Nanobody substitutions against molybdenum cofactor guanylyltransferase

The target is molybdenum cofactor guanylyltransferase from Alphaproteobacteria.

Target sequence: MIEPMKSSISDNVIGVILAGGQSRRFGGGDKFIRELKGEPLVDRVIERVRPQTSQMIISSNAETPHLTKFRLPIVADVIEGQAGPLAGILSGMEWTRENASDCDWIVSFPTDAPFVPLDLVAQMHEQAVADDAEIVCAASGGRTHPVCALWRVNLAGNLRQVMEEEEMRKIDLWTARHRLSVLEFSDQPYDPFFNINRPEDLEQAETILAGLSG

Starting nanobody, numbered sequentially along the chain: QVQLQESGGGLVQAGGSLRLSCATSTHLDSIDVMAWFRQAPGKEREFVAVLILSSGDIDYANSVKNRFTISRDNAKNTVYLQMNSLKPEDTAVYYCAAIRYLRGSKITTNYNNWGQGTQVTVSS

Structure prediction before any mutation:
């Protein structure tokens, strides 16, 4: 084969589930354990993303049964305090550099978007190659989803430096410093990056889910 | 594709000023991020300044903070970099880049078309 099954970009990518934070909009507790048709949100996200990656890890400062049941590494923030999603991304990059040095990329996912495309990583990597990009951020419906992105692991040194020395916390400001591409996905028949942030979002999510199994 | 054209470079004495221009081929309303980068001989391209057009957020590299100002003129579809108090270490080719999130599947930095850039040379 002249172009063998290089195939599976999944062999070169670590998946990072950003599972930090508490859900105040659901009246407290971890929002990723909220159920959609009897299954926790985090379970649905992991099921869709795991086949797309070499291995997954969970970014969380807590080790609860809802997370430990997956038998995946749980990685705490490497930057002190509640430093937002960049802290989880940095922790994922550094874990990958130390534990999976043959992987050049991480892909990050929130726990509240259970309908992400089943070929998301493949599409992002194709875009990264086409644009010579270090970061590919997902978009749909006219907006970006910065925490759903593909990241080169070799950015870890710069990210740590700017988070510590410049107190960088805004994901859009940091990504704009690098070779960034934004990949837009169709929001028809539904938005694949639909977030379940409020109880009323569960009703729309059930409609989306019914359309998928139909 | 967004096409970008840098201009306004030149030779200037230390302590002097220049204003760089980045003219775009499309309305700035359709662009989400405009940024300036620079590359000195033998060095990698480095970040200088960014304007997030949708939010108005602006950020600068620490080395240029308080000396450089990014701004825009929508009528001319142009973004500027005002460079004051120039130092010899600011000598570089300056490039602009744009990112457009919101127009179909075509997301553009002008990365593969950074153009020629515009040379800034600061003499002591």
């Amino acid at each position: 084969m002249i172009e063998p099954m290089k195939s599976s970009i999944s062999d070169n990518v670590i998946g990072v589930i950003l599972a930090g934070g508490q859900s105040r909009r659901f009246g407290g507790g971890d929002k990723f354990i909220r159920e959609l048709k009897g299954e926790p949100l985090v379970d649905r996200v992991i099921e869709r993303v795991r086949p797309q990656t070499s291995q997954m890890i969970i970014s969380s400062n807590a080790e609860t049964p809802h997370l430990t049941k997956f038998r995946l590494p749980i990685v705490a923030d490497v930057i002190e305090g509640q430093a937002g999603p960049l802290a989880g991304i940095l922790s994922g990059m550094e874990w990958t550099r130390e534990n999976a040095s043959d992987c050049d990329w991480i892909v990050s996912f929130p726990t509240d978007a259970p309908f992400v495309p089943l070929d998301l990583v493949a599409q992002m990597h194709e875009q990264a190659v086409a644009d010579d990009a270090e970061i590919v951020c997902a978009a749909s419906g006219g907006r970006t989803h910065p925490v759903c992105a593909l990241w080169r692991v070799n950015l870890a040194g710069n990210l740590r430096q700017v988070m510590e020395e410049e107190e960088m916390r805004k994901i859009d400001l940091w990504t704009a410093r690098h070779r960034l591409s934004v990949l837009e996905f169709s929001d028809q028949p539904y938005d694949p990056f639909f977030n379940i942030n409020r109880p009323e979002d569960l009703e729309q999510a059930e409609t989306i889910l019914a359309g998928l199994s139909g | 594709q967004v096409q970008l054209q840098e201009s306004g470079g030149g030779l200037v004495q230390a302590g002097g000023s220049l204003r760089l221009s980045c003219a775009t081929s499309t309305h700035l309303d359709s662009i989400d991020v405009m940024a300036w980068f620079r590359q000195a001989p033998g060095k990698e391209r480095e970040f200088v300044a960014v304007l997030i057009l949708s939010s108005g957020d602006i950020d600068y590299a620490n080395s240029v903070k308080n000396r450089f100002t990014i701004s825009r003129d929508n009528a001319k579809n142009t973004v500027y970099l005002q460079m004051n108090s120039l130092k010899p270490e600011d000598t570089a080719v300056y490039y602009c880049a744009a990112i457009r999130y919101l127009r179909g599947s075509k997301i553009t930095t002008n990365y593969n078309n950074w153009g020629q850039g515009t040379q800034v040379t600061v003499s002591s």

None of these binders has been made or assayed, so all structures and binding effects are predictions.

The first variant changes Asn112 to Leu in the binder's CDR3, where the asparagine only grazes the target's Asp131. Predicted affinity is about the same, and the starting design remains the baseline. The leucine rests against Asp131, and elsewhere the binder gains contacts with the target's Asp172 and Leu180 but loses one with Leu183, changes that may offset each other.

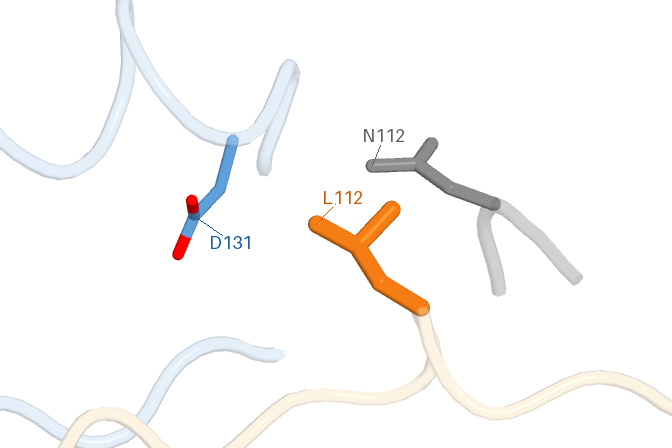
Asn112 to Leu near the target's Asp131, with the old binder overlaid on the new pose, the old side chain gray, the new one orange and the target residue blue. In every panel, a dashed line is a polar contact in that particular model; only those that persist from model to model count as bonds in the text.

In CDR2, Asp57 to Trp replaces a residue that forms a salt bridge with the target's Lys170. The substitution is predicted to destabilize the complex greatly and is dropped. No reliable bound arrangement emerges, so contacts cannot show whether the lost charge or the bulky indole is responsible.

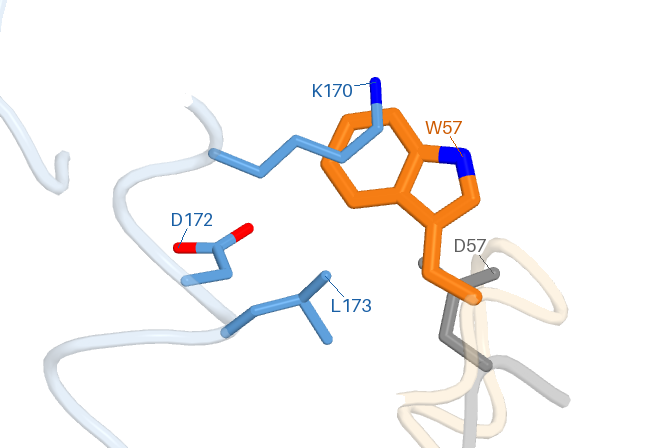
Asp57 to Trp, with the target's Lys170, Asp172 and Leu173.

Leu102 to Ser shortens a CDR3 side chain that lightly touches the target's Gly142 and Glu184. Predicted binding hardly moves, and the baseline stands. Serine keeps only a faint contact with Glu184, suggesting that the leucine buries little useful surface.

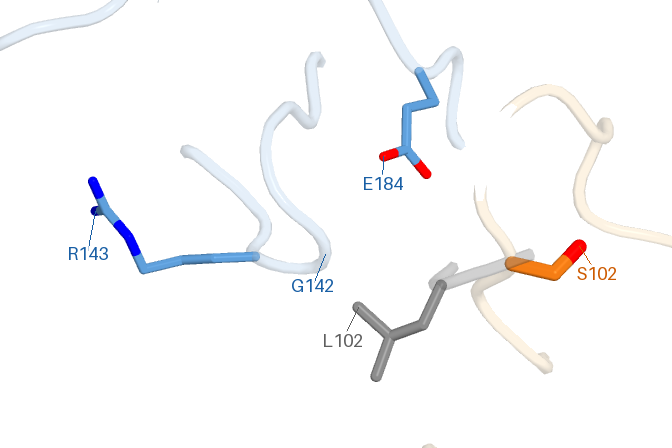
Leu102 to Ser, with the target's Gly142, Arg143 and Glu184.

Tyr101 to Phe removes the hydroxyl from a CDR3 ring lying against the target's Thr144 and Val182. The variant is a comparable predicted binder and is not adopted. Phenylalanine keeps both contacts, so the ring probably matters more than the hydroxyl. Nearby, the binder's Leu102 settles against the target's Glu184, while its Ile107 leaves the target's Leu183.

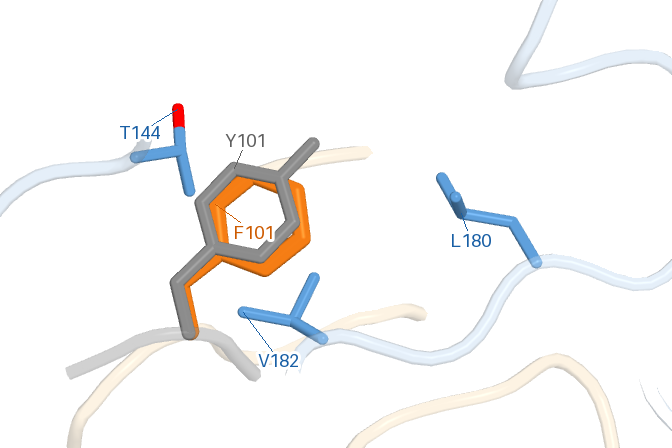
Tyr101 to Phe, with the target's Thr144, Leu180 and Val182.

In CDR1, Val33 to Ile enlarges a residue that just reaches Ala176 on a target helix. This is predicted to boost binding, and the variant becomes the baseline. Isoleucine sits more fully against Ala176, although the binder's Ile107 loses its contact with the target's Leu183. The extra carbon likely fills a small nonpolar gap.

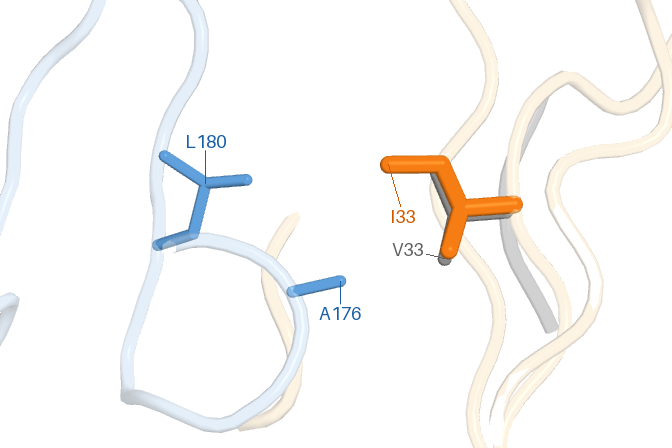
Val33 to Ile, with the target's Ala176 and Leu180.

Asn110 to Asp alters a CDR3 residue that lies against the target's Asp131 and Ser181 and hydrogen-bonds to both. Predicted affinity is lower, so asparagine stays. Aspartate still touches both residues but loses the hydrogen bonds and brings a negative charge close to Asp131. Repulsion and the loss of the amide donor are plausible causes.

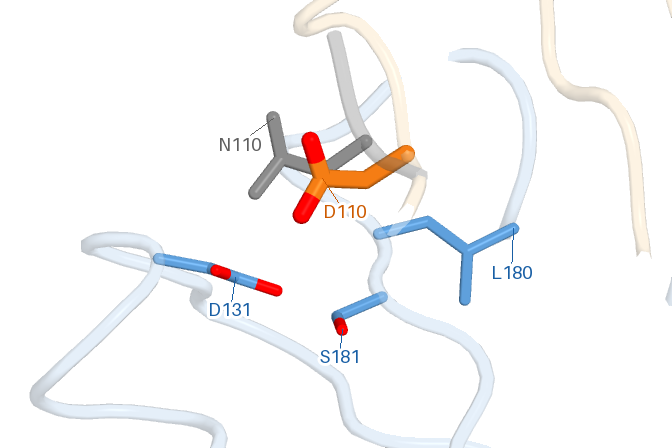
Asn110 to Asp, with the target's Asp131, Leu180 and Ser181.

Tyr111 to Phe changes the next CDR3 residue, which contacts the target's Ala176 and hydrogen-bonds to its backbone. The result is a poorer predicted binder and is set aside. Phenylalanine loses both interactions and only brushes the target's Arg179, which suggests that this hydroxyl anchors the ring against the helix.

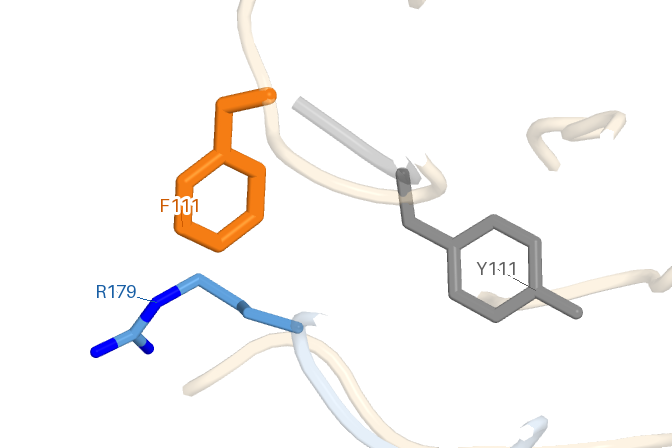
Tyr111 to Phe near the target's Arg179, with the old binder overlaid on the new pose.

Asp57 to Ser returns to the CDR2 residue paired with the target's Lys170. Predicted affinity is essentially unchanged, and the baseline keeps aspartate. Serine gives up the salt bridge and makes only slight contact with the target's Leu173. The bridge thus appears dispensable, making bulk the likelier problem with tryptophan.

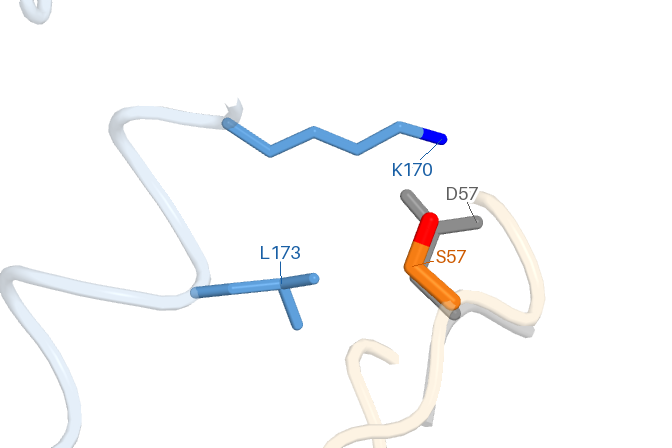
Asp57 to Ser, with the target's Lys170 and Leu173.

Also in CDR2, Val50 to Asp puts a carboxylate where valine rests against the target's Ala176. It is predicted to diminish binding sharply and is discarded. The variant cannot be placed on the target with confidence. A reasonable inference is that burying a charge against alanine strips away its water without supplying a polar partner.

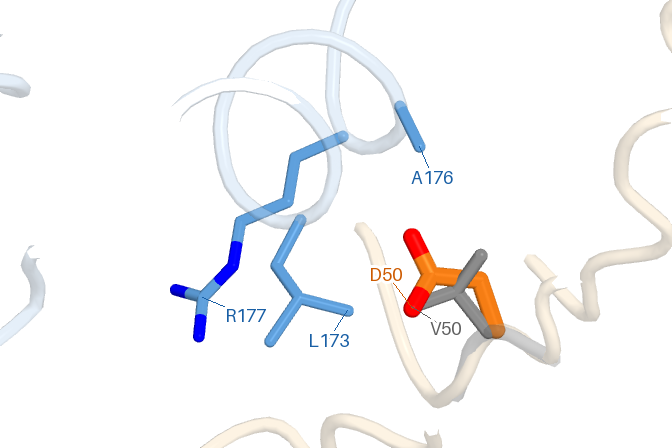
Val50 to Asp, overlaid on the earlier design's pose, with the target's Leu173, Ala176 and Arg177.

Ile107 to Ala trims a CDR3 side chain that meets Val182 on a target strand. The predicted stability of the complex is similar, and isoleucine is retained. Alanine loses that contact and merely skims the target's Glu184, so the larger side chain seems to contribute little.

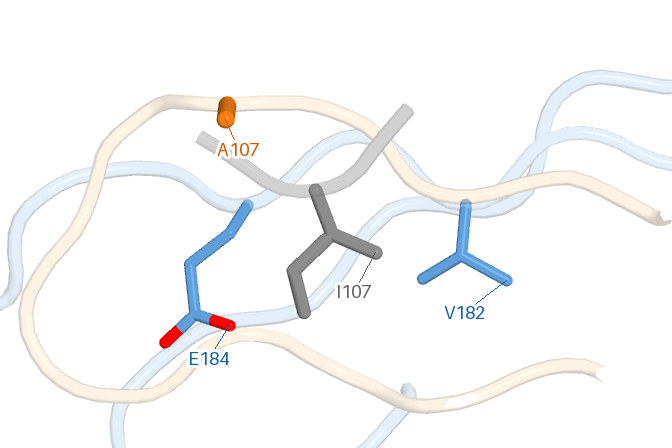
Ile107 to Ala, with the target's Val182 and Glu184.

Ile52 to Leu moves the branch point of a CDR2 side chain that contacts the target's Leu173. Predicted affinity is higher, and Leu52 joins Ile33 in the baseline. Leucine lies against the target's Asp172 as well as Leu173. Because the two side chains are the same size, the gain probably reflects a shape better matched to the helix.

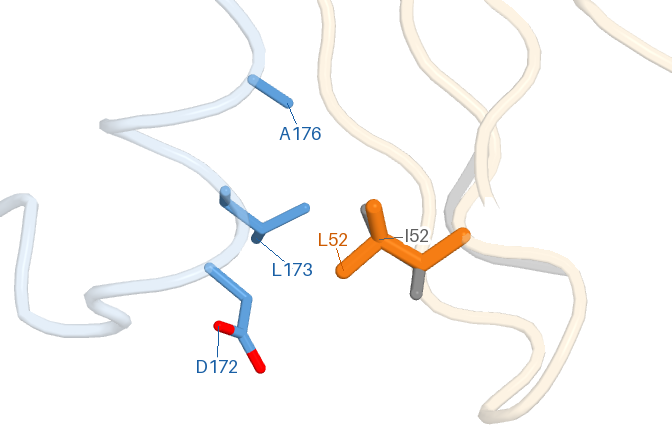
Ile52 to Leu, with the target's Asp172, Leu173 and Ala176.

Asn110 to Ser revisits a CDR3 position that, in this baseline, only grazes the target's Leu180. The variant is neither a better nor a poorer predicted binder and is not carried forward. Serine fits against the target's Asp131 and Ser181, and is presumably tolerated because, unlike aspartate, it is neutral.

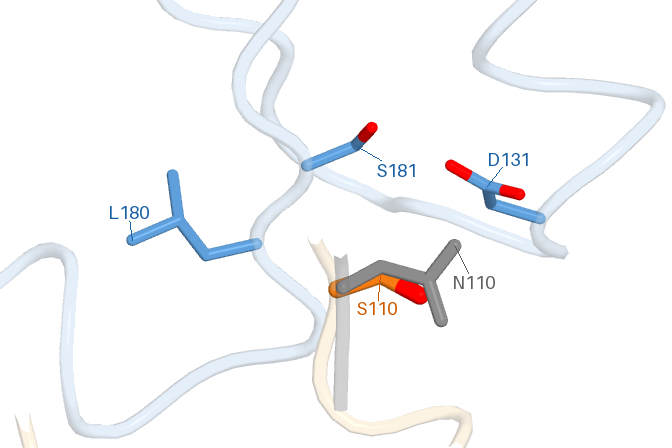
Asn110 to Ser, with the target's Asp131, Leu180 and Ser181.

Leu102 to His places a polar ring at a CDR3 position in marginal contact with the target's Glu184. Predicted binding stays level, leaving the baseline as it is. Histidine touches Glu184 just as lightly, which, together with the serine result, points to a permissive position at the rim of the interface.

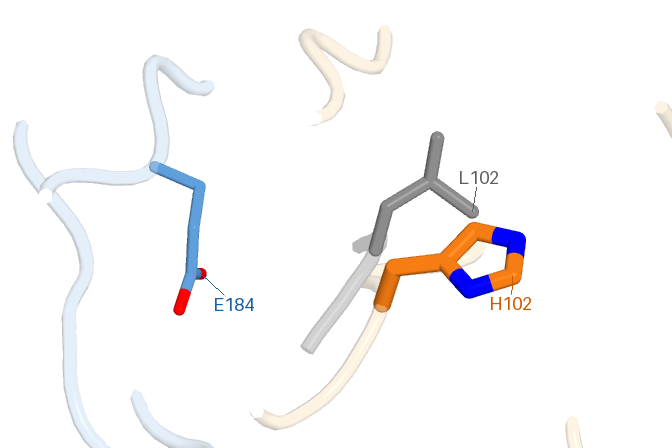
Leu102 to His, with the target's Glu184.

Tyr101 to Phe is now made on the baseline carrying Ile33 and Leu52, where the tyrosine still lies against the target's Thr144 and Val182. Again there is little change in predicted affinity, and tyrosine stays. Both ring contacts persist, supporting the view that the hydroxyl is optional. A backbone hydrogen bond also appears between the binder's Tyr60 and the target's Arg177, without evident benefit.

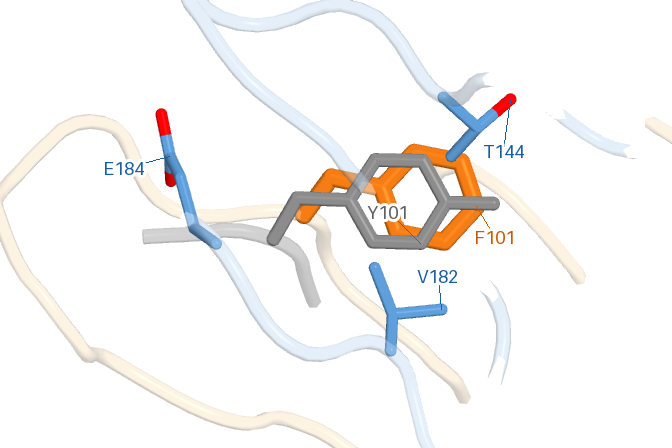
Tyr101 to Phe, with the target's Thr144, Val182 and Glu184.

Thr108 to Ser removes a methyl group from a CDR3 residue that scarcely reaches the target's Asp131 and Ser181. The substitution is predicted to stabilize the complex greatly and enters the baseline. Serine contacts the target's Gln127 and hydrogen-bonds to Asp131. Along the loop, the binder's Arg103 gains a hydrogen bond to the backbone of the target's Gly141. The binder's Gly104 trades its hydrogen bond to the target's Glu184 for a backbone pairing with Ser186, which the binder's Ser105 also touches. Losing the methyl may let the whole loop seat more closely.

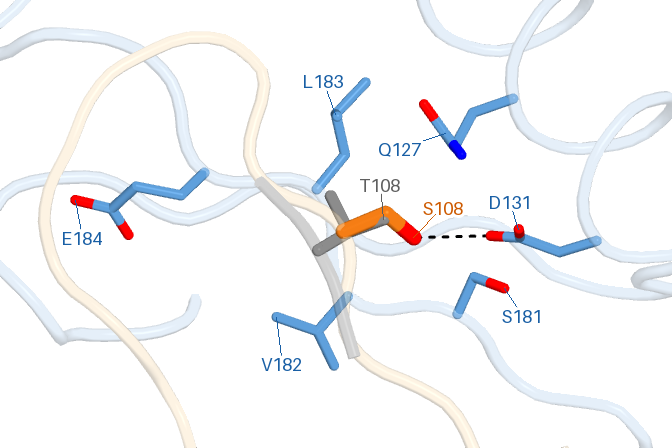
Thr108 to Ser, with the target's Gln127, Asp131 and Ser181 through Glu184.

Asn112 to Asp changes a CDR3 amide that now hydrogen-bonds to the backbone of the target's Asp131. This variant is a far poorer predicted binder and is not kept. Aspartate holds no consistent contact with the target. It cannot donate that hydrogen bond, and since leucine is tolerated here in the starting design, charge repulsion from Asp131 probably contributes too.

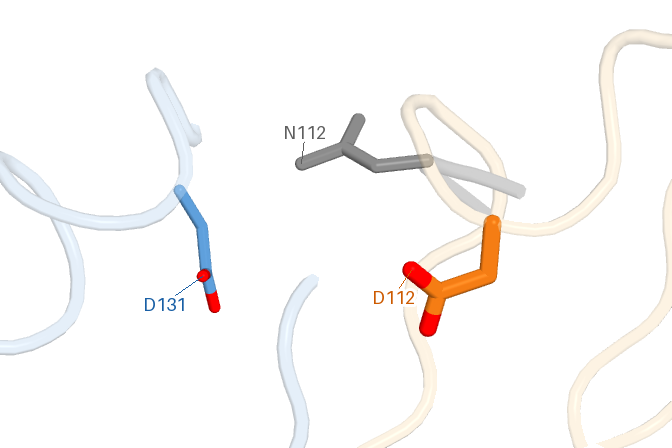
Asn112 to Asp, with the target's Asp131.

Leu52 to Glu replaces the CDR2 side chain lying across the target's Asp172 and Leu173. Predicted affinity is much lower, so leucine remains. Glutamate loses that packing and sits close to the like-charged Asp172. In CDR3, Ile99, Arg103 and Gly104 also lose their respective contacts with the target's Leu180, Gly141 and Ser186, suggesting that repulsion shifts the binder as a whole.

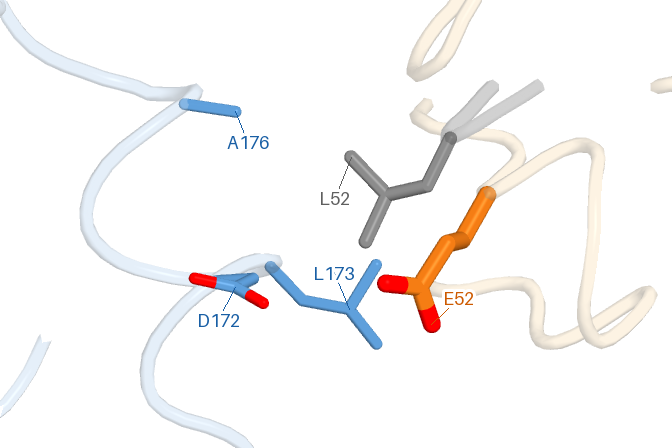
Leu52 to Glu, with the target's Asp172, Leu173 and Ala176.

The best design combines Val33 to Ile, Ile52 to Leu and Thr108 to Ser. It is a far better predicted binder than the starting nanobody, and its interface is modelled with confidence.

Final sequence: QVQLQESGGGLVQAGGSLRLSCATSTHLDSIDIMAWFRQAPGKEREFVAVLLLSSGDIDYANSVKNRFTISRDNAKNTVYLQMNSLKPEDTAVYYCAAIRYLRGSKISTNYNNWGQGTQVTVSS

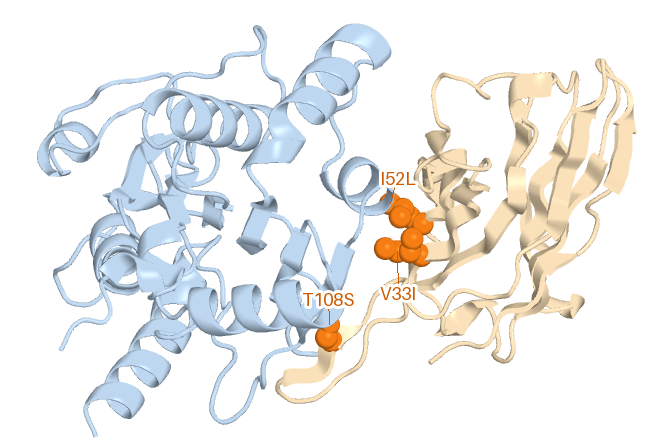
The final complex, with the target pale blue, the binder pale orange and the side chains that differ from the start as orange spheres.

Against the target helix spanning Asp172 to Arg177, the predictions favor well-fitted aliphatic side chains: isoleucine at binder position 33 and leucine at 52, with valine retained at 50. They also favor tyrosine at 111, whose hydroxyl appears to grip the helix backbone. The binder's Phe37, Phe47 and Asp59 meet the target's Arg177, though no variant tests them.

Along the target strand, CDR3 makes backbone hydrogen bonds to Val182, Glu184 and the nearby Ser186. Here the predictions favor a small serine at binder position 108 and neutral residues at 110 and 112, where asparagine can hydrogen-bond to the target's Asp131. Either tyrosine or phenylalanine serves at binder position 101, while 102 and 107 accept smaller side chains and 57 can do without its salt bridge. The changes to avoid, by these predictions, are tryptophan's bulk at 57, loss of the hydroxyl at 111, and acidic side chains at 50, 52, 110 and 112, which face nonpolar or already acidic parts of the target.